The target here was a HicB family protein from Streptosporangiaceae, and this is the chain that was used: MNKTIKYVVTFENGRWVSRCPTGEVEGVGVAASLSQLERDLAEIHAWAWPESTPGVEFTFDLPEEVAGVVAEYSREKELAETHTKRAAELAVRAAKMLTSHWSEPDTARVMGLSKQRVHQLKVSA
The binder was a nanobody, numbered straight along its chain, and it began as this sequence: EVQLVESGGGLVQPGGSLRLSCAASGYTSSISTMGWYRQAPGKGREFVAAILSNGLSAYADSVKGRFTISRDNSKNTVYLQMNSLRAEDTAVYYCAATGRDDPGKFYWGQGTQVTVSS

Structure prediction before any mutation:
Amino acid sequence: MNKTIKYVVTFENGRWVSRCPTGEVEGVGVAASLSQLERDLAEIHAWAWPESTPGVEFTFDLPEEVAGVVAEYSREKELAETHTKRAAELAVRAAKMLTSHWSEPDTARVMGLSKQRVHQLKVSA
Amino acid sequence: EVQLVESGGGLVQPGGSLRLSCAASGYTSSISTMGWYRQAPGKGREFVAAILSNGLSAYADSVKGRFTISRDNSKNTVYLQMNSLRAEDTAVYYCAATGRDDPGKFYWGQGTQVTVSS
């Protein structure tokens, strides 16, 4: 049972165009916005699979001139998210470790945080 | 609100063809999708094909390659060209439509019988 049906989406002559490479939906979807394109596809999904309606998933086949910068943005965004998560984990660990030796105000000064934030991190699970 | 009237059903031999038509009347400006479902005796209602006003369409696996759905937006009419008919295509065929303002609400025709038999 597919949870989604995948569409390759291009931007052609000022409009978004969808194609279903696996063939569950025939024809080319055409719309002025991605939101409208998605609504059109979701409607035909509801007709064809009413008991377990699959979602719509877009894969973009972008013009070469923009594809590279979008790929790099996505890569850098993912890295930033990873580093943010790592820093949050280390902040919890550091707050707990340092407050076992020093007061919360002294720990806050060492970590460059507010005393309230150190307390929040110290008591977090 | 919206009324749907089917035509074109009948008795045909295996391998034959039929063309169903369904004309919508009433508040037709609200119609977004039109299509066909069918129901054989003792079975539930089964999706056959659907088409949006822009031509985007889907077919049940059992009819792909044999049936073609098309639509004339100026007449608010949907057609189902049924080729290479088989005994298992025997059913009452129901025209259906959904509206833009209430996409979960189906309007149904009265049905037209298609019988594929020697």
Every structure and every outcome I describe was computed, by comparing the interface scores that a structure prediction model gave to each pair of designs, and nothing was measured at the bench.

The first mutant was S57T/A58K/R100Y/K105H, made on the starting sequence. Put a label on it and it would read: probably a worse binder. The parent sequence therefore stayed as it was. Ser57 and Ala58 sit in CDR2, the binder's second loop. In the parent, the backbone of Ser57 paired by hydrogen bond with the backbone of the target's Glu26, and Ala58 rested against the target's Ile44. With threonine at 57 that backbone pairing was no longer seen. Lys58 lay along Ile44 and Ala48, two nonpolar residues that offer nothing to its charge. Positions 100 and 105, in CDR3, had no steady contact before or after. My inference is that the lost backbone pairing mattered, though four edits moved together and none can be blamed alone.

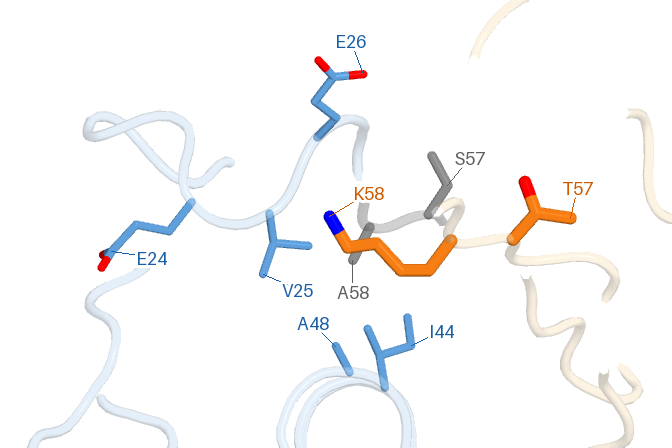
Close-up of S57T and A58K, with the old side chains in gray, the new ones in orange and the target's Glu24, Val25, Glu26, Ile44 and Ala48 in blue. Dashes in these pictures mark polar contacts in a single prediction; the text goes by what most predictions agree on, which may be fewer bonds.

Next came L52Y/F106R, one edit in CDR2 and one in CDR3. Toward the target, this mutant was predicted to be the stronger binder, and it became the new parent sequence. Leu52 had been lying against Asp40 and Ile44 on a helix of the target. Tyr52 kept both neighbors, added Glu43, and made a hydrogen bond to Asp40. At 106, phenylalanine and arginine both lay against the target's Trp47. There were losses too: Lys64 let go of the backbone of Gly23, and Thr98 lost its hydrogen bond to Glu43. Tyrosine plausibly suits this spot because it offers a ring to Ile44 and a polar group to Asp40, but the two edits arrived together, so the credit is shared for now.

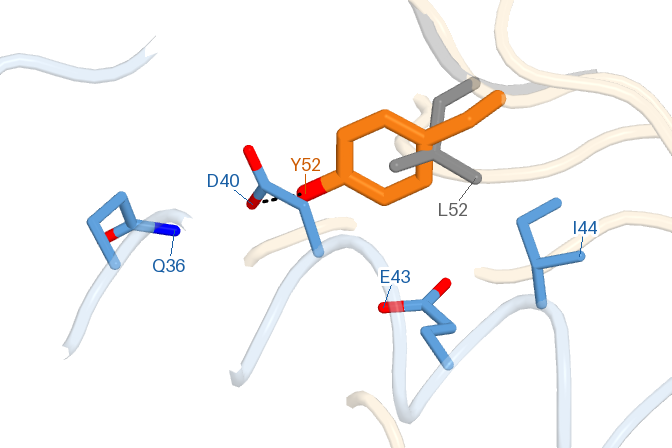
Close-up of L52Y, with the target's Gln36, Asp40, Glu43 and Ile44.

On that parent we looked at M34F/G35Y/S57R/Y59R. This mutant was judged against the parent sequence, and its predicted binding was much worse. It was dropped. Met34 and Gly35, in CDR1, had only brushed the target's Trp47. Ser57 held its backbone pairing with Glu26, and Tyr59 lay against the same glutamate. For the mutant, the model gave no placement that could be trusted, so there are no new contacts to read. Two arginines near a glutamate sound attractive on charge alone, so charge doesn't explain this result. One possibility is that a tyrosine is simply too large where Gly35 had been.

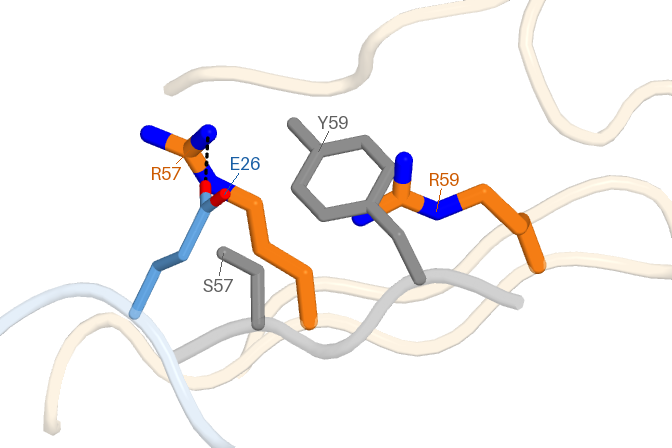
Close-up of S57R and Y59R, with the target's Glu26.

Then a single edit, L56F, in CDR2. Predicted binding strength seemed higher than for the parent sequence, and Phe56 was carried forward. Leu56 had been touching Val25, Val28, Gly29 and Leu41 of the target, a mostly greasy patch formed by a loop, a strand and a helix. Phe56 kept all of those and also reached Gly27, Asp40 and Ile44. Here the credit is clean, because nothing else changed. The likely reason is size: a larger nonpolar ring covers more of a nonpolar patch.

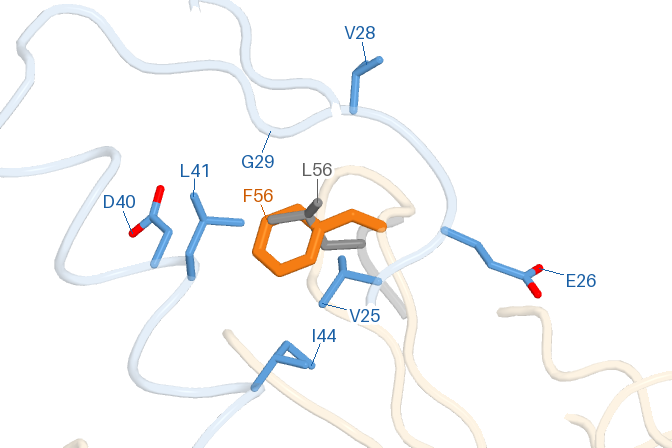
Close-up of L56F, with the target's Val25, Glu26, Val28, Gly29, Asp40, Leu41 and Ile44.

The mutant after that was S30G/N54S/A96G/R100Y, spread over all three loops. It binds the target better, probably, and all four edits went into the parent sequence. The contacts don't make the reason obvious. Ser30 had touched nothing steadily, and neither did Gly30. Asn54 had grazed Val28, Gly29 and Val30, and Ser54 let go of them. Ala96 had rested on Trp47, where Gly96 only skims it. Arg100 had grazed Gln36 and Asp40, and Tyr100 did not. The gains came from residues nobody had edited: Thr98 settled against Glu43, and the binder's own Trp108 against the target's Trp47. Perhaps the smaller residue at 96 left room for that, but no variant separates these four edits.

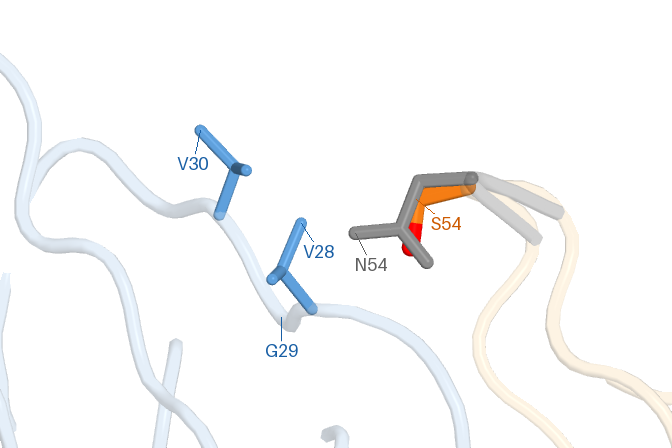
Close-up of N54S, with the target's Val28, Gly29 and Val30.

Now Y52L, a single edit that put leucine back at 52. The label for this mutant would be: probably a far worse binder. So Tyr52 stayed. Leu52 still lay against Asp40, Glu43 and Ile44, so the neighbors were the same, but the hydrogen bond to Asp40 was gone. Ser32 and Thr33 also lost their hydrogen bonds to Glu43, and Phe56 came away from Asp40. Ala58 touched Ile44 again and Thr98 regained a hydrogen bond to Glu43, which evidently didn't make up for it. The simplest inference is that leucine fills the space but cannot answer the polar, charged side of this site.

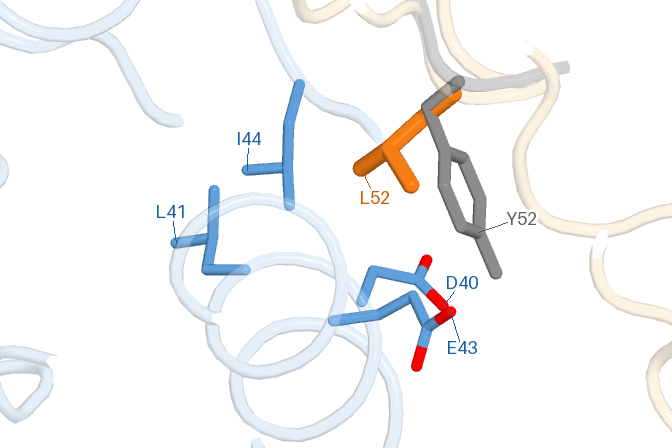
Close-up of Y52L, with the target's Asp40, Leu41, Glu43 and Ile44.

The next mutant was Y59F/G96Y. Toward the target, it was predicted to be much the weaker binder, and the parent sequence was kept. Tyr59, at the end of CDR2, had been resting against Glu26, while Gly96 in CDR3 only skimmed Trp47. The model did not settle on a reliable pose, so what replaced those contacts is unknown. A large ring in place of a glycine beside Trp47 may have crowded the interface. Still, the loss of the hydroxyl at 59 came along with it, and the two can't be told apart.

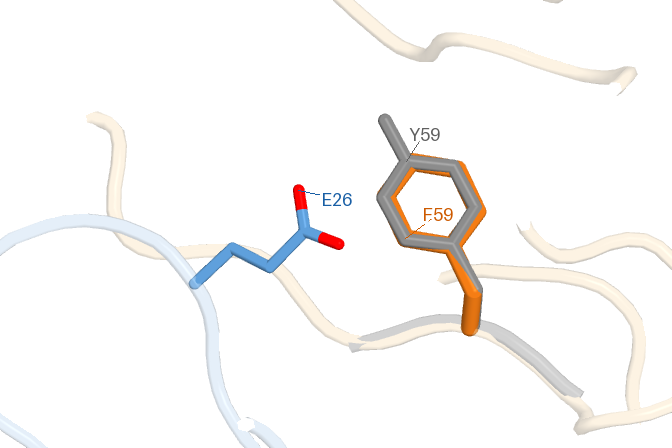
Close-up of Y59F, laid onto the earlier design's pose, with the target's Glu26.

S32K/F56Y/A58D/P103T was tried next. Judged against the parent sequence, its predicted binding was far worse, and none of it was kept. In the parent, Ser32 made a hydrogen bond to Glu43, Phe56 covered the greasy patch, Ala58 skimmed Glu24, Ile44 and Ala48, and Pro103 grazed Glu43. Again the mutant had no dependable pose. A lysine facing Glu43 should have been welcome by charge, so I wouldn't look there first. An aspartate at 58, close to the target's Glu24, would put two negative charges near each other, and that is a fair suspect among the four.

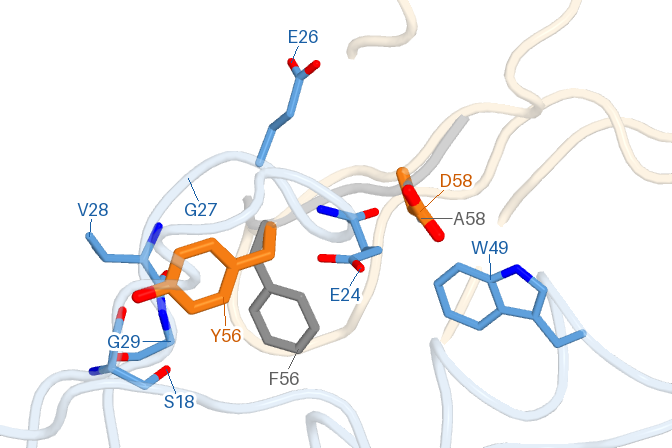
Close-up of F56Y and A58D, laid onto the earlier design's pose, with the target's Ser18, Glu24, Glu26, Gly27, Val28, Gly29 and Trp49.

Then came I51V, on its own. Predicted binding strength seemed level with the parent sequence, and the parent was left alone. Ile51 sits in CDR2 and only skims the target's Ile44, and Val51 did just the same. Both are nonpolar and differ little in size, so little change is what you would expect.

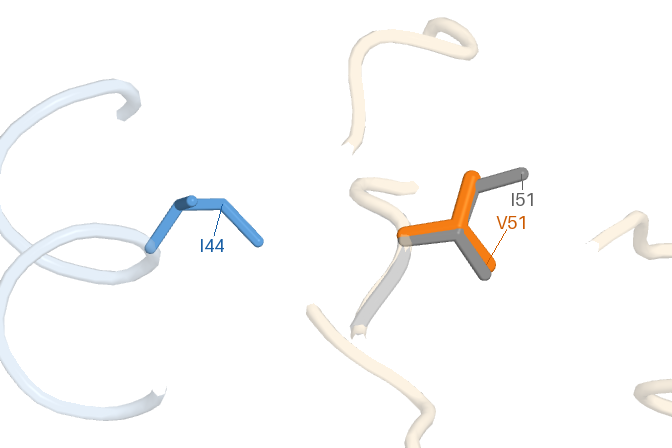
Close-up of I51V, with the target's Ile44.

Next was Y52L/R106Y, which brought leucine back to 52 with a second edit beside it. This one binds the target much worse, probably, and it was set aside. Leu52 touched Asp40 and Ile44 but had no hydrogen bond to Asp40, and Phe56 again lost its contact with Asp40. Tyr106 stayed against Trp47, while the hydrogen bond that Arg106 had made to the backbone of Ala46 disappeared. Since Y52L alone had already been predicted to do great damage, leucine at 52 is enough to account for the direction of this result.

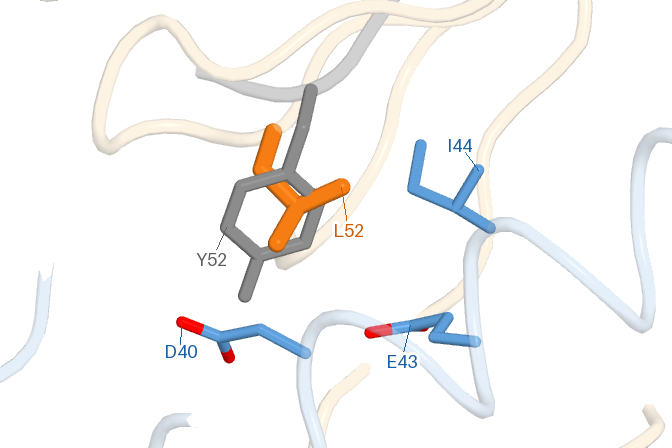
Close-up of Y52L, with the target's Asp40, Glu43 and Ile44.

The following mutant was S32T/I51F/S57D/A97K. Its label: probably a far worse binder, and the parent sequence stood. The parent had Ser32 hydrogen-bonded to Glu43, Ile51 grazing Ile44, Ser57 paired through its backbone with Glu26, and Ala97 skimming Trp47. No trustworthy pose came out for the mutant. Asp57 would bring a negative charge up to Glu26, which is also negative, and repulsion there is a reasonable guess. It remains one edit in four.

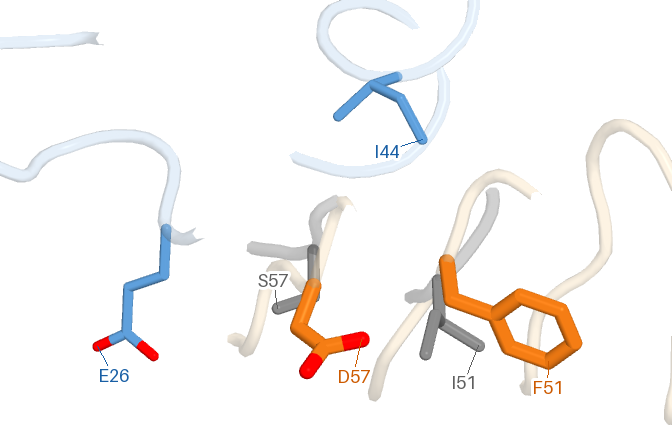
Close-up of I51F and S57D, with the target's Glu26 and Ile44.

T33L/I51L/S57D/Y59F was next. Toward the target, it was predicted to be by far the weaker binder, and it went no further. Thr33, in CDR1, had been doing two jobs, a hydrogen bond to Glu43 and contact with Trp47. Ile51, Ser57 and Tyr59 held the places I've described. Once more the model was unsure of the pose. A leucine side chain could still touch Trp47, but it cannot hydrogen-bond to Glu43, and that may be part of the loss.

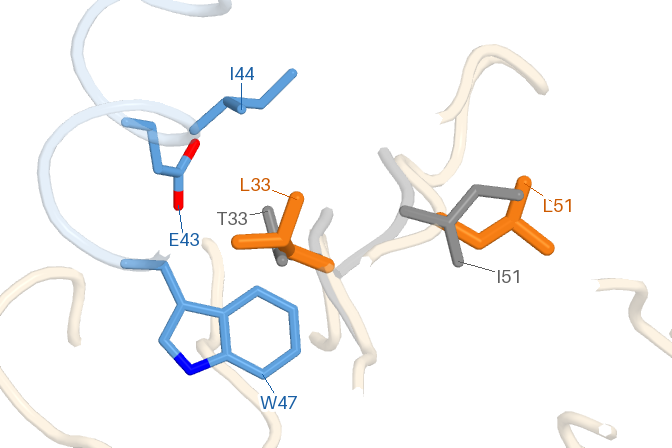
Close-up of T33L and I51L, with the target's Glu43, Ile44 and Trp47.

Then G35S/Y52P/F56Y/R106Y. Judged against the parent sequence, its predicted binding was far worse, so the parent held. This one is instructive, because the pose was readable and several contacts were new. Ser35 rested on Trp47. Tyr56 made a hydrogen bond to the target's Ser18 and touched Leu37, though it gave up Gly27 and Asp40. Ser54 paired through its backbone with Val30 and made another hydrogen bond to Asp40. But Pro52 touched only Asp40 and Ile44, with no hydrogen bond, and Thr98 came away from Glu43. Losing the tyrosine at 52 fits the result best, and the new contacts evidently didn't compensate.

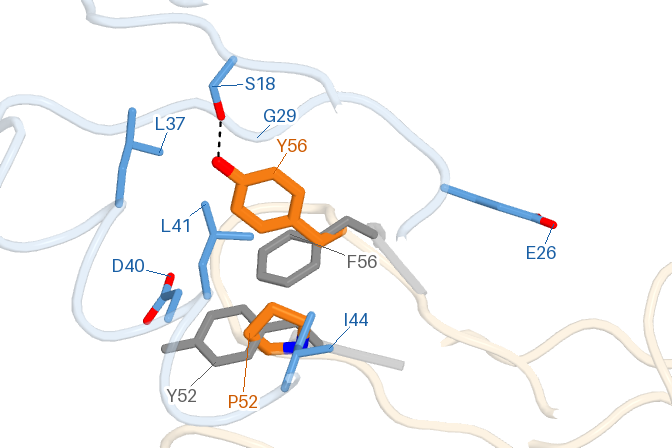
Close-up of Y52P and F56Y, with the target's Ser18, Glu26, Gly29, Leu37, Asp40, Leu41 and Ile44.

R106Y was then tested by itself. Its predicted binding strength seemed about level with the parent sequence, and Arg106 was retained. Tyr106 lost the hydrogen bond to the backbone of Ala46 but stayed against Trp47. An aromatic ring resting on tryptophan probably offsets the lost polar contact.

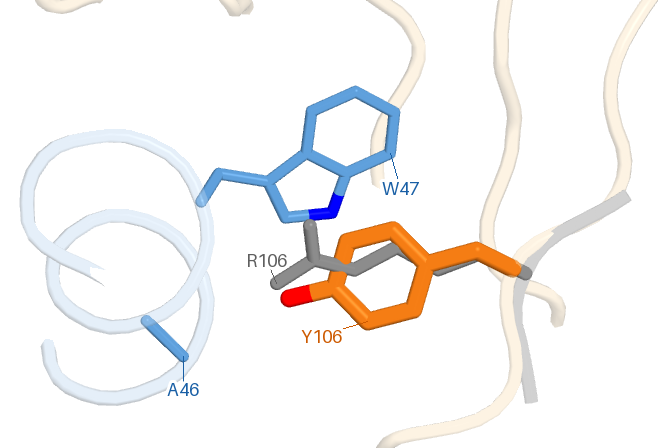
Close-up of R106Y, with the target's Ala46 and Trp47.

Next, Y52R, another single edit at 52. It binds the target worse, probably, and Tyr52 stayed in place. On paper arginine looks ideal, and the model did show salt bridges to both Asp40 and Glu43. It also kept contact with Ile44, and Ala50 moved onto Ile44 as well. What went missing was the aromatic ring and the tyrosine's own hydrogen bond to Asp40. So charge pairing alone seems not to replace what tyrosine does here.

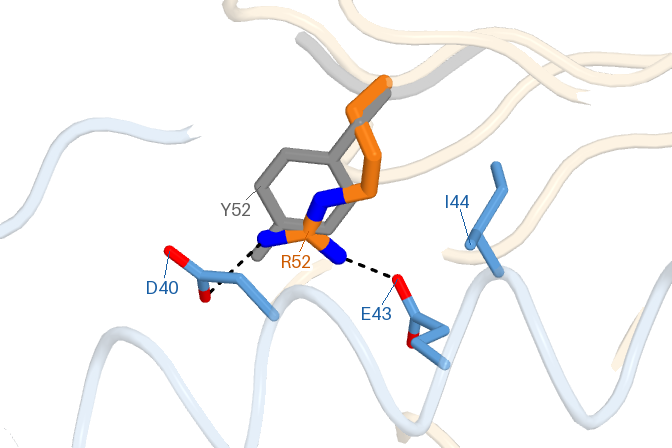
Close-up of Y52R, with the target's Asp40, Glu43 and Ile44.

The mutant T33Q/A97I/T98Y/R106M came after that. Its label would be: probably a far worse binder, and nothing was carried over. Thr33 and Thr98 both work around Glu43 and Trp47: Thr33 hydrogen-bonds to the first and touches the second, and Thr98 does the reverse. Ala97 skims Trp47, and Arg106 holds the backbone of Ala46. The mutant's pose was not reliable. All but one of these edits add bulk to small residues gathered near that tryptophan, so crowding is my best guess.

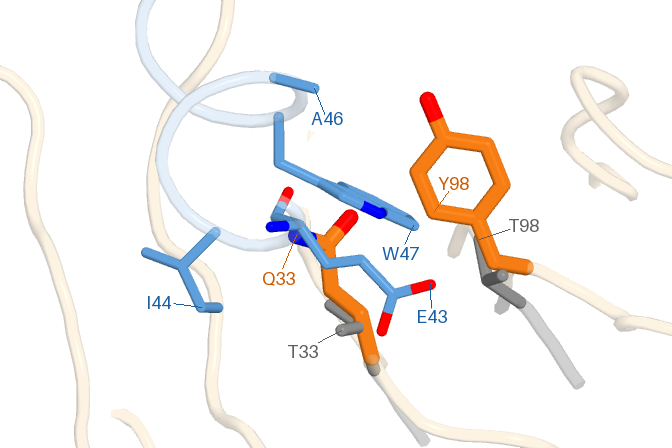
Close-up of T33Q and T98Y, laid onto the earlier design's pose, with the target's Glu43, Ile44, Ala46 and Trp47.

Then A50Q/F56V, both in CDR2. Toward the target, this mutant was predicted to be much the weaker binder, and the parent sequence remained. Gln50 kept Ala50's contact with Trp47 and added Ile44. Val56, though, held on to only Val28 and Ile44 and gave up the rest of the patch that Phe56 had covered. Valine is probably too small for that job, although the polar glutamine may have hurt as well.

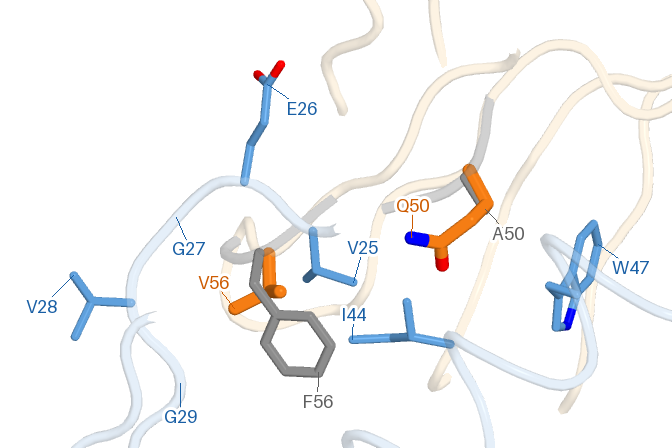
Close-up of A50Q and F56V, with the target's Val25, Glu26, Gly27, Val28, Gly29, Ile44 and Trp47.

And then T33D/Y52F/Y59F/R106S. Judged against the parent sequence, its predicted binding was far worse, and the parent was kept. There was no dependable pose to read. Asp33 would set a negative charge where Thr33 had been hydrogen-bonding to Glu43, and repulsion is likely. Phe52 keeps the ring but has no hydroxyl for Asp40, so it could also have contributed.

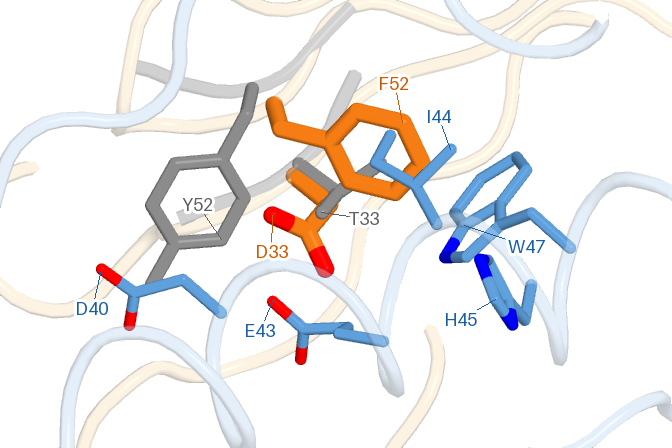
Close-up of T33D and Y52F, laid onto the earlier design's pose, with the target's Asp40, Glu43, Ile44, His45 and Trp47.

That was the last mutant, so the best design overall is the parent sequence as it stood after S30G/N54S/A96G/R100Y, with L52Y, F106R and L56F already in it. It was predicted to be a far better binder than the starting sequence: EVQLVESGGGLVQPGGSLRLSCAASGYTSGISTMGWYRQAPGKGREFVAAIYSSGFSAYADSVKGRFTISRDNSKNTVYLQMNSLRAEDTAVYYCGATGYDDPGKRYWGQGTQVTVSS

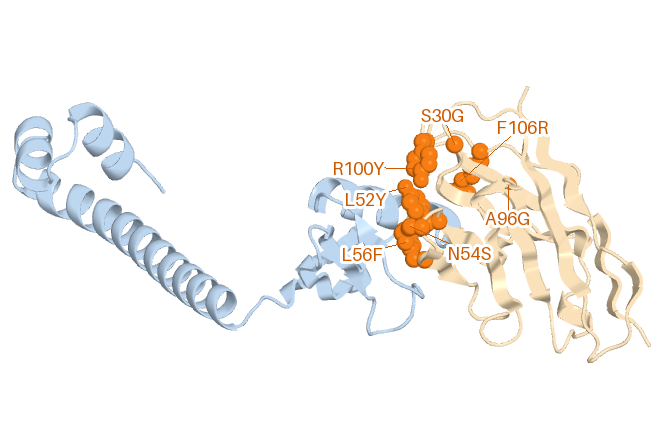
The whole final complex, with the target in pale blue, the binder in pale orange and the side chains that differ from the start shown as orange spheres.

So what does this target seem to want from a binder? The predictions favor a tyrosine at 52, facing Asp40, Glu43 and Ile44. Leucine and arginine each lost there as single edits, so that spot appears to need a ring and a polar group together. At 56 they favor a large, nonpolar aromatic. Phenylalanine beat leucine cleanly, while tyrosine and valine appeared only in losing combinations.

Around the target's Trp47 and Glu43, they favor small residues that can hydrogen-bond at 32, 33 and 98, and small ones at 35, 50, 96 and 97. Larger or charged replacements there always lost, but always in company, so that advice is softer. Position 106 is more forgiving, since arginine and tyrosine came out about even, and so is 51, where valine matched isoleucine.

Near Glu26, keeping Ser57 and Tyr59 is the cautious choice, because every mutant that changed either one was predicted to be worse, though never from that edit alone. What the predictions warn against is extra negative charge beside Glu24, Glu26 or Glu43, bulk crowded in around Trp47, and the assumption that a new salt bridge or hydrogen bond will pay for a lost aromatic contact.